The target is the universal stress protein UspA from Halobacteria: MKFLVAVDGSEESENALAYAADIADAMDGSITIVYAADPTVRDEGGDEPNVSLWDADRRLTLESVADVEQRGLDLLEDAADFAAELGQDVEVELLYGDPVTEISDYADEKGFDAIFVGHRGRSERTDAMVGSVAKSIVERATIPVTVVR

The starting binder is a nanobody, numbered sequentially along its chain: EVQLVESGGGLVRAGGSLRLSCAASLRSRRVVIMLMGWFRQDPGKEREFVAAIRRKDGSTSYPDSVKGRFTISKDNARNAVYLQMNNLKPEDTAVYYCAVAGSVSVKESSFTYWGQGTQVTVSS

Here is the predicted structure of the unmutated complex.
């Protein structure tokens, strides 16, 4: 079975990866970890959108996109290290775009059997039990989605 | 996909040095490279791991046969990886291959893209 785990650096996404690793170990399944980098060049968790730099200097905007990419790559490599500590040699993929659309479409495109996500994302600051990204992935996906607390 | 081009091979006397270079060309943003490394192979033998370097922190891995003599380094601006080979011995004679992996495992099976190889010959 092929499992897709969406991560964003939050503890919740790490819990989702740990749970998927337990299942994959038990079933001889495989794991792919994904992160979706938002092309708006806005720093995740930042208060200032990088788009304002776009209007002033395209060179500065390009450096901001490169910084977002490097943070995404760092996050994926950290997640791969965590999975290795759990006994899982995983593949990783960097996606560009809206997390809901990109993760759901990637799962369909590559024929994954299940998606694992944390119940909340890093940028979500709500009292709701399940964050808007997790809810939207459940609504959009055509395969089983496990929301991990 | 990734294209890898090695250079810097050649003939050198025992005790000499060579520096191998590998330039990477990425055709897709989706290709994630976590490790870059070098393998070598004598005709009729299995490939041997030589060195690897991590993308994020630049940490390195070497087998005992080359540790202390070979140094891997990278240049992110040029998408390049280098192998400095010092105190070369005749047993270092081989075709040297650059390879990259989208995982953190140094197993040969984890390396997805390979170069064509460059010959290194060490004479006594």

Every structure and every effect on binding described here is computed, not measured.

## Variant 1: positions 29 and 102

Mutating the binder's Arg29 to Tyr in CDR1 and Gly102 to Ser in CDR3 is predicted to boost binding. Tyr29 still rests against target Tyr96 but gives up the salt bridge to Glu69. Where glycine only grazed the target, Ser102 makes a backbone-to-backbone hydrogen bond with its strand residue Val92, perhaps because serine makes the loop less flexible. The two effects cannot be separated, and both mutations are carried forward.

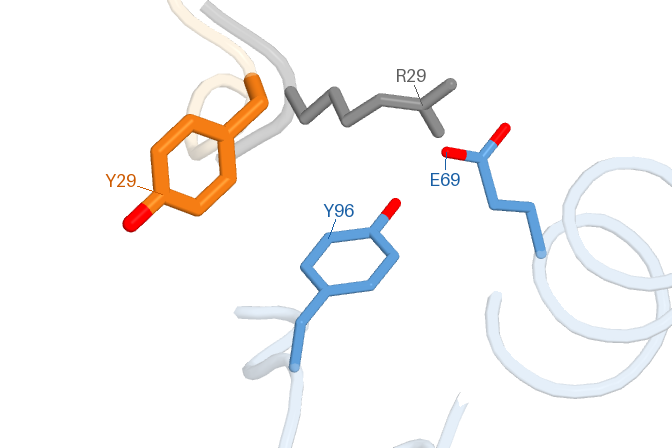
Arg29 to Tyr near target Glu69 and Tyr96, with the old side chain gray, the new one orange and target residues blue. In every panel, a dashed line is a polar contact in that particular model; the description keeps to bonds found in a majority of the models.

## Variant 2: positions 102 and 105

With Ser102 to Ile and Ser105 to Arg, both in CDR3, predicted binding is sharply reduced relative to the best design so far. The serines contacted target Val92 and Asp89, respectively, and the variant has no reliable placement. Larger side chains may crowd this stretch, but either mutation could be responsible. Both are dropped.

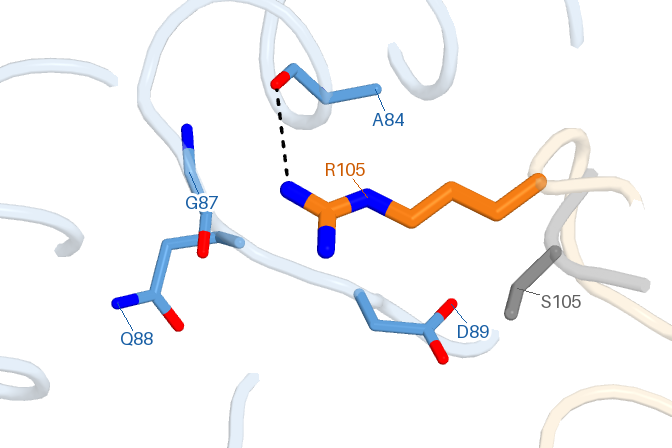
Ser105 to Arg beside target Ala84, Gly87, Gln88 and Asp89.

## Variant 3: position 110

Changing Ser110 to Trp in CDR3 gives a variant predicted to bind more tightly. Serine had no lasting contact, whereas tryptophan lies against target Asp89, Val90 and Glu91, where a loop runs into a strand. Its broad ring probably covers surface that serine could not reach. This becomes the best design so far.

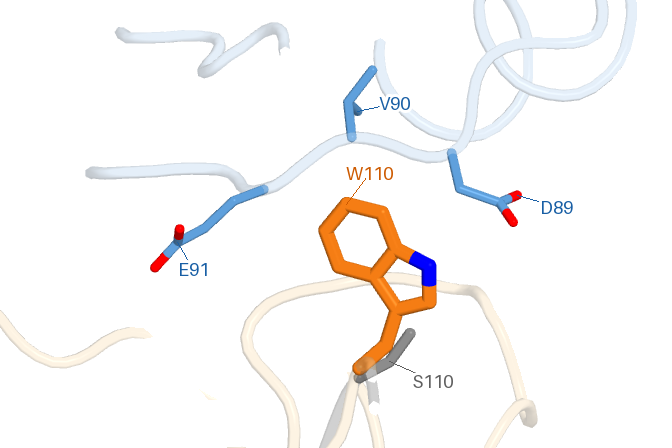
Ser110 to Trp alongside target Asp89, Val90 and Glu91.

## Variant 4: positions 32 and 105

Val32 to Leu in CDR1, with Ser105 to Ala in CDR3, has a strongly negative predicted effect. Val32 nestled between the target's helix residue Leu73 and strand residues Val92, Glu93 and Leu94, while Ser105 touched its Asp89. No dependable complex emerges. Leucine may be too long for that mostly hydrophobic site, or the serine hydroxyl may matter. Neither mutation is kept.

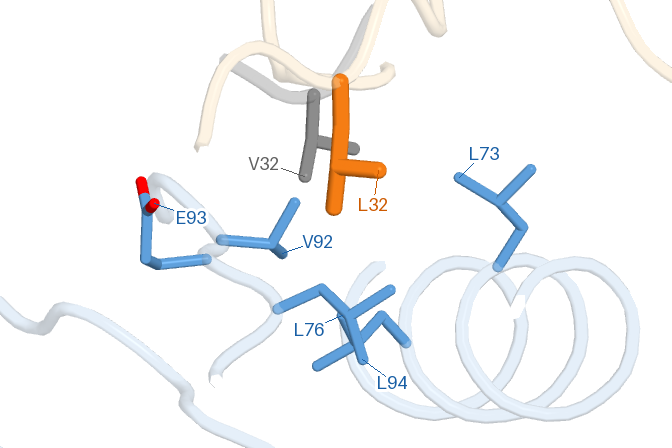
Val32 to Leu among target Leu73, Leu76, Val92, Glu93 and Leu94.

## Variant 5: position 54

Arg54 to Lys in CDR2 is predicted to diminish binding. Arginine lay along target Glu77 and formed salt bridges with both it and Asp81, one helical turn away. Lysine retains only the Asp81 bridge, and binder Asp57 now sits near the like-charged Glu77. Positive charge alone seems insufficient: arginine's wide guanidinium group is probably better at spanning the two acids. Arg54 stays.

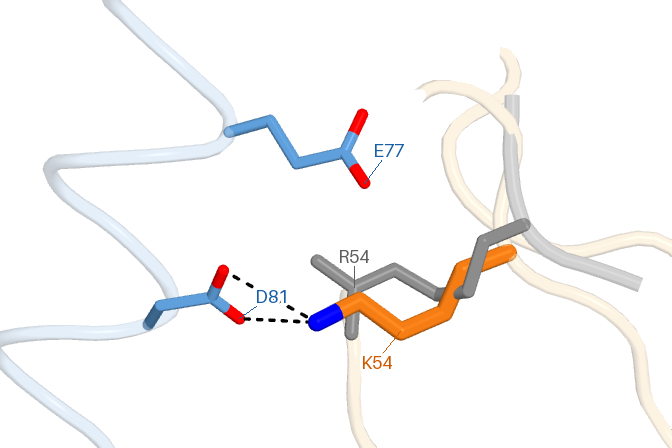
Arg54 to Lys facing target Glu77 and Asp81.

## Variant 6: positions 54 and 105

Combining Arg54 to Tyr in CDR2 with Ser105 to Thr in CDR3 greatly reduces predicted binding. The binder's position becomes uncertain. Neutral tyrosine cannot replace the salt bridges to target Glu77 and Asp81, a plausible cause, although threonine's extra methyl group near target Asp89 may contribute. The pair is discarded.

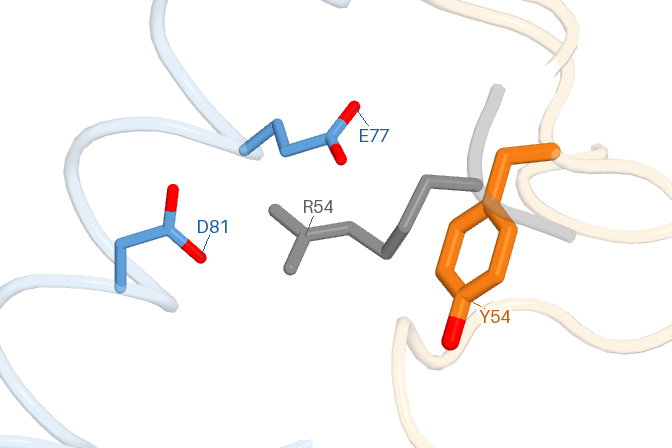
Arg54 to Tyr near target Glu77 and Asp81.

## Variant 7: positions 29 and 34

With two CDR1 mutations, Tyr29 to Arg and Met34 to Leu, predicted binding is improved. Tyr29 was by now only brushing target Tyr96; the restored arginine leans on that ring and regains the Glu69 salt bridge. Leu34 keeps methionine's contacts with target Glu77 and Val92 but loses Leu73. The recovered charge pair may explain the gain, though neither mutation is tested alone. Both enter the best design so far.

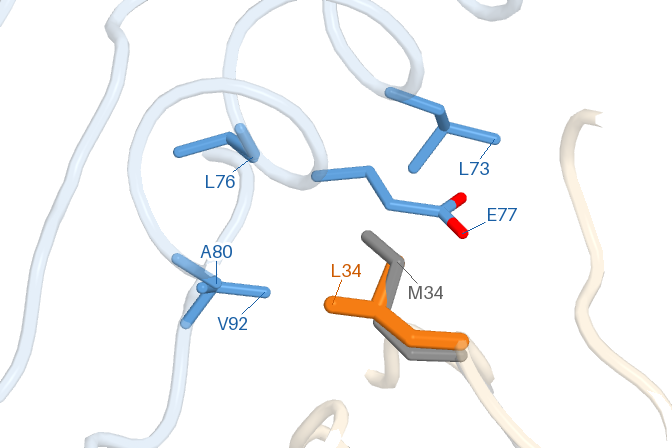
Met34 to Leu among target Leu73, Leu76, Glu77, Ala80 and Val92.

## Variant 8: positions 34 and 103

The variant carrying Leu34 to Gly in CDR1 and Ser103 to His in CDR3 is predicted to bind much more weakly. Leu34 touched target Glu77 and Val92, and Ser103 hydrogen-bonded to the backbone of target Val90. The complex can no longer be modelled with confidence. Glycine may leave a cavity, while histidine may be too bulky beside the backbone. Neither is retained.

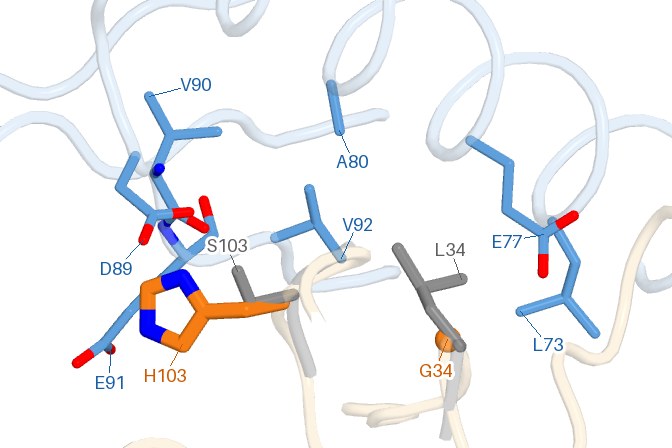
Ser103 to His and Leu34 to Gly near target Glu77, Val90 and Val92.

## Variant 9: position 31

After Val31 to Thr in CDR1, predicted binding is essentially unchanged. These similarly shaped side chains both only skim target Glu93, so the added hydroxyl probably has little to engage. Val31 remains.

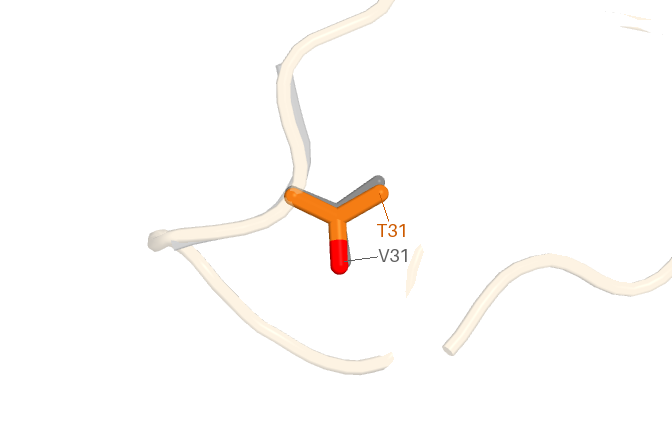
Val31 to Thr, with no target residue close enough to be drawn.

## Variant 10: positions 55 and 104

Arg55 to Tyr in CDR2, together with Val104 to Asp in CDR3, is predicted to diminish binding severely. Arg55 gripped the target helix through salt bridges to Asp74 and Glu77 and hydrogen bonds to Gln70 and the Leu73 backbone. Val104 rested on target Ala80. No trustworthy arrangement is found, possibly because the pair removes a positive charge and adds a negative one against an acidic surface. Both are rejected.

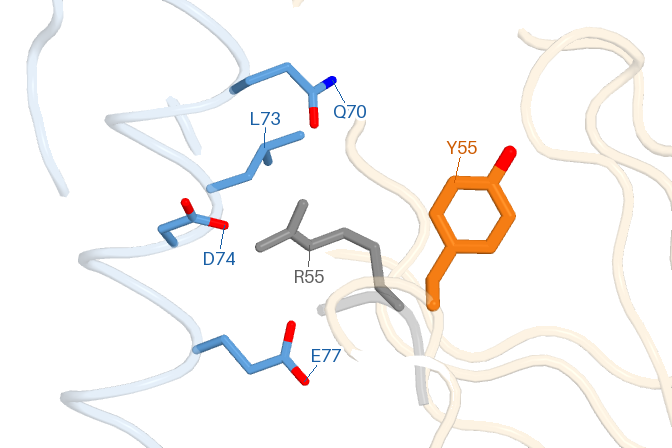
Arg55 to Tyr, overlaid on the earlier design's pose, with target Gln70, Leu73, Asp74 and Glu77.

## Variant 11: positions 55 and 105

For Arg55 to Gly in CDR2 with Ser105 to Tyr in CDR3, the predicted effect is strongly negative. How this variant would sit is unresolved. Glycine removes the side chain that paired with target Asp74 and Glu77, and tyrosine may not fit where serine met target Asp89. Either could explain the loss, and neither is kept.

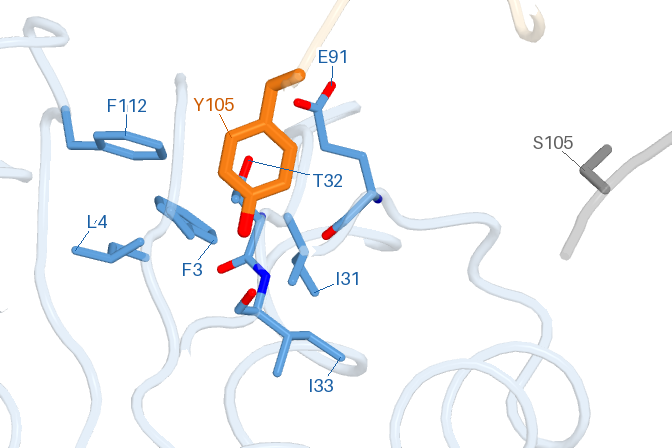
Ser105 to Tyr, overlaid on the earlier design's pose, near target Ile31, Thr32, Ile33, Glu91 and Phe112.

## Variant 12: positions 103 and 105

Predicted binding falls steeply with Ser103 to Gly and Ser105 to Pro in CDR3. The serines engaged the target's Val90 backbone and Asp89, respectively, and without them no convincing complex forms. Glycine loosens a backbone and proline constrains it, so either might distort the loop. Both serines stay.

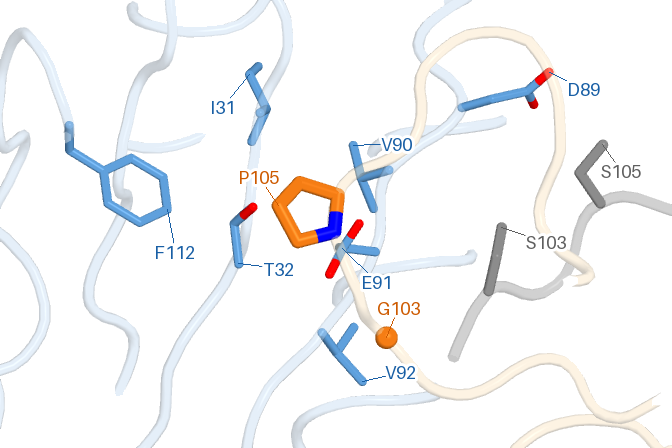
Ser103 to Gly and Ser105 to Pro, overlaid on the earlier design's pose, near target Asp89, Val90, Glu91 and Val92.

## Variant 13: position 58

Gly58 to Ser in CDR2 leaves predicted binding about the same. Neither residue makes a persistent contact with the target, which likely explains the lack of effect. The mutation is not carried forward.

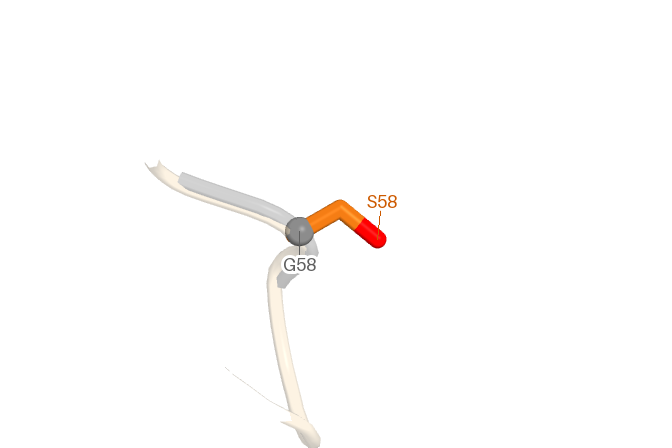
Gly58 to Ser, with no target residue within drawing range.

## Variant 14: positions 54 and 104

With Arg54 to His in CDR2 and Val104 to Asn in CDR3, the nanobody is predicted to bind far more weakly. Where valine simply touched target Ala80, Asn104 hydrogen-bonds to the backbone of Ala80, Gln88 and Val90. His54, however, loses arginine's hold on target Glu77 and Asp81, and neighboring binder Arg55 loses its bonds to target Gln70 and Asp74. The new hydrogen bonds apparently cannot offset a loosened grip on the helix. Both mutations are dropped.

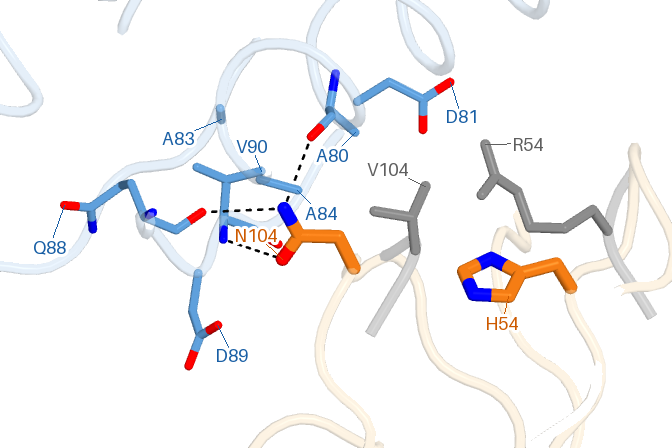
Val104 to Asn and Arg54 to His near target Ala80, Asp81, Gln88, Asp89 and Val90.

## Variant 15: positions 56 and 102

Lys56 to Glu in CDR2, paired with Ser102 to Asn in CDR3, is predicted to diminish binding greatly. Lys56 lay against target Asp74 and Glu77 and formed a salt bridge with Asp78, while Ser102 bonded to the target's Val92 backbone. The variant has no well-defined placement. Glutamate is probably repelled by those acids, although asparagine could also disturb CDR3. Neither is adopted.

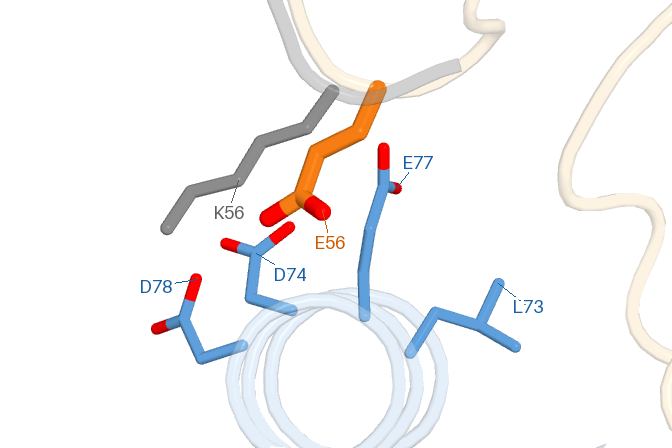
Lys56 to Glu, overlaid on the earlier design's pose, with target Leu73, Asp74, Glu77 and Asp78.

## What the target wants

The best design overall is variant 7, which differs from the start by Met34 to Leu, Gly102 to Ser and Ser110 to Trp. It is predicted to bind much more tightly than the starting nanobody, with a confidently modelled interface.

Its sequence is: EVQLVESGGGLVRAGGSLRLSCAASLRSRRVVILLMGWFRQDPGKEREFVAAIRRKDGSTSYPDSVKGRFTISKDNARNAVYLQMNNLKPEDTAVYYCAVASSVSVKESWFTYWGQGTQVTVSS

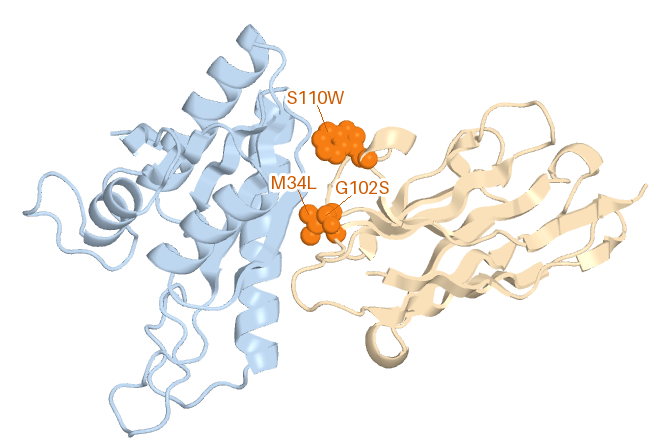
The final complex, with the target pale blue, the binder pale orange and side chains that differ from the start as orange spheres.

The predictions favor positive charge against the target's acidic helix. Binder Arg54, Arg55 and Lys56 cover target Asp74, Glu77, Asp78 and Asp81, with arginine preferred to lysine at 54. Further salt bridges join binder Arg29 to target Glu69, binder Arg30 to target Glu102 and Glu109, and binder Lys107 to target Asp89.

Between helix and strand, the favored design places medium-sized hydrophobic side chains, Val32 and Leu34. Along target residues 89 to 92, it uses small serines at 102, 103 and 105 and a large aromatic at 110, with binder Val104 against target Ala80. Binder positions 31 and 58 tolerate the modest changes tried.

The predictions argue against removing or reversing CDR2's positive charges, or replacing the serines at 102, 103 and 105. Most of that evidence comes from paired mutations, so the cost of each individual change remains uncertain.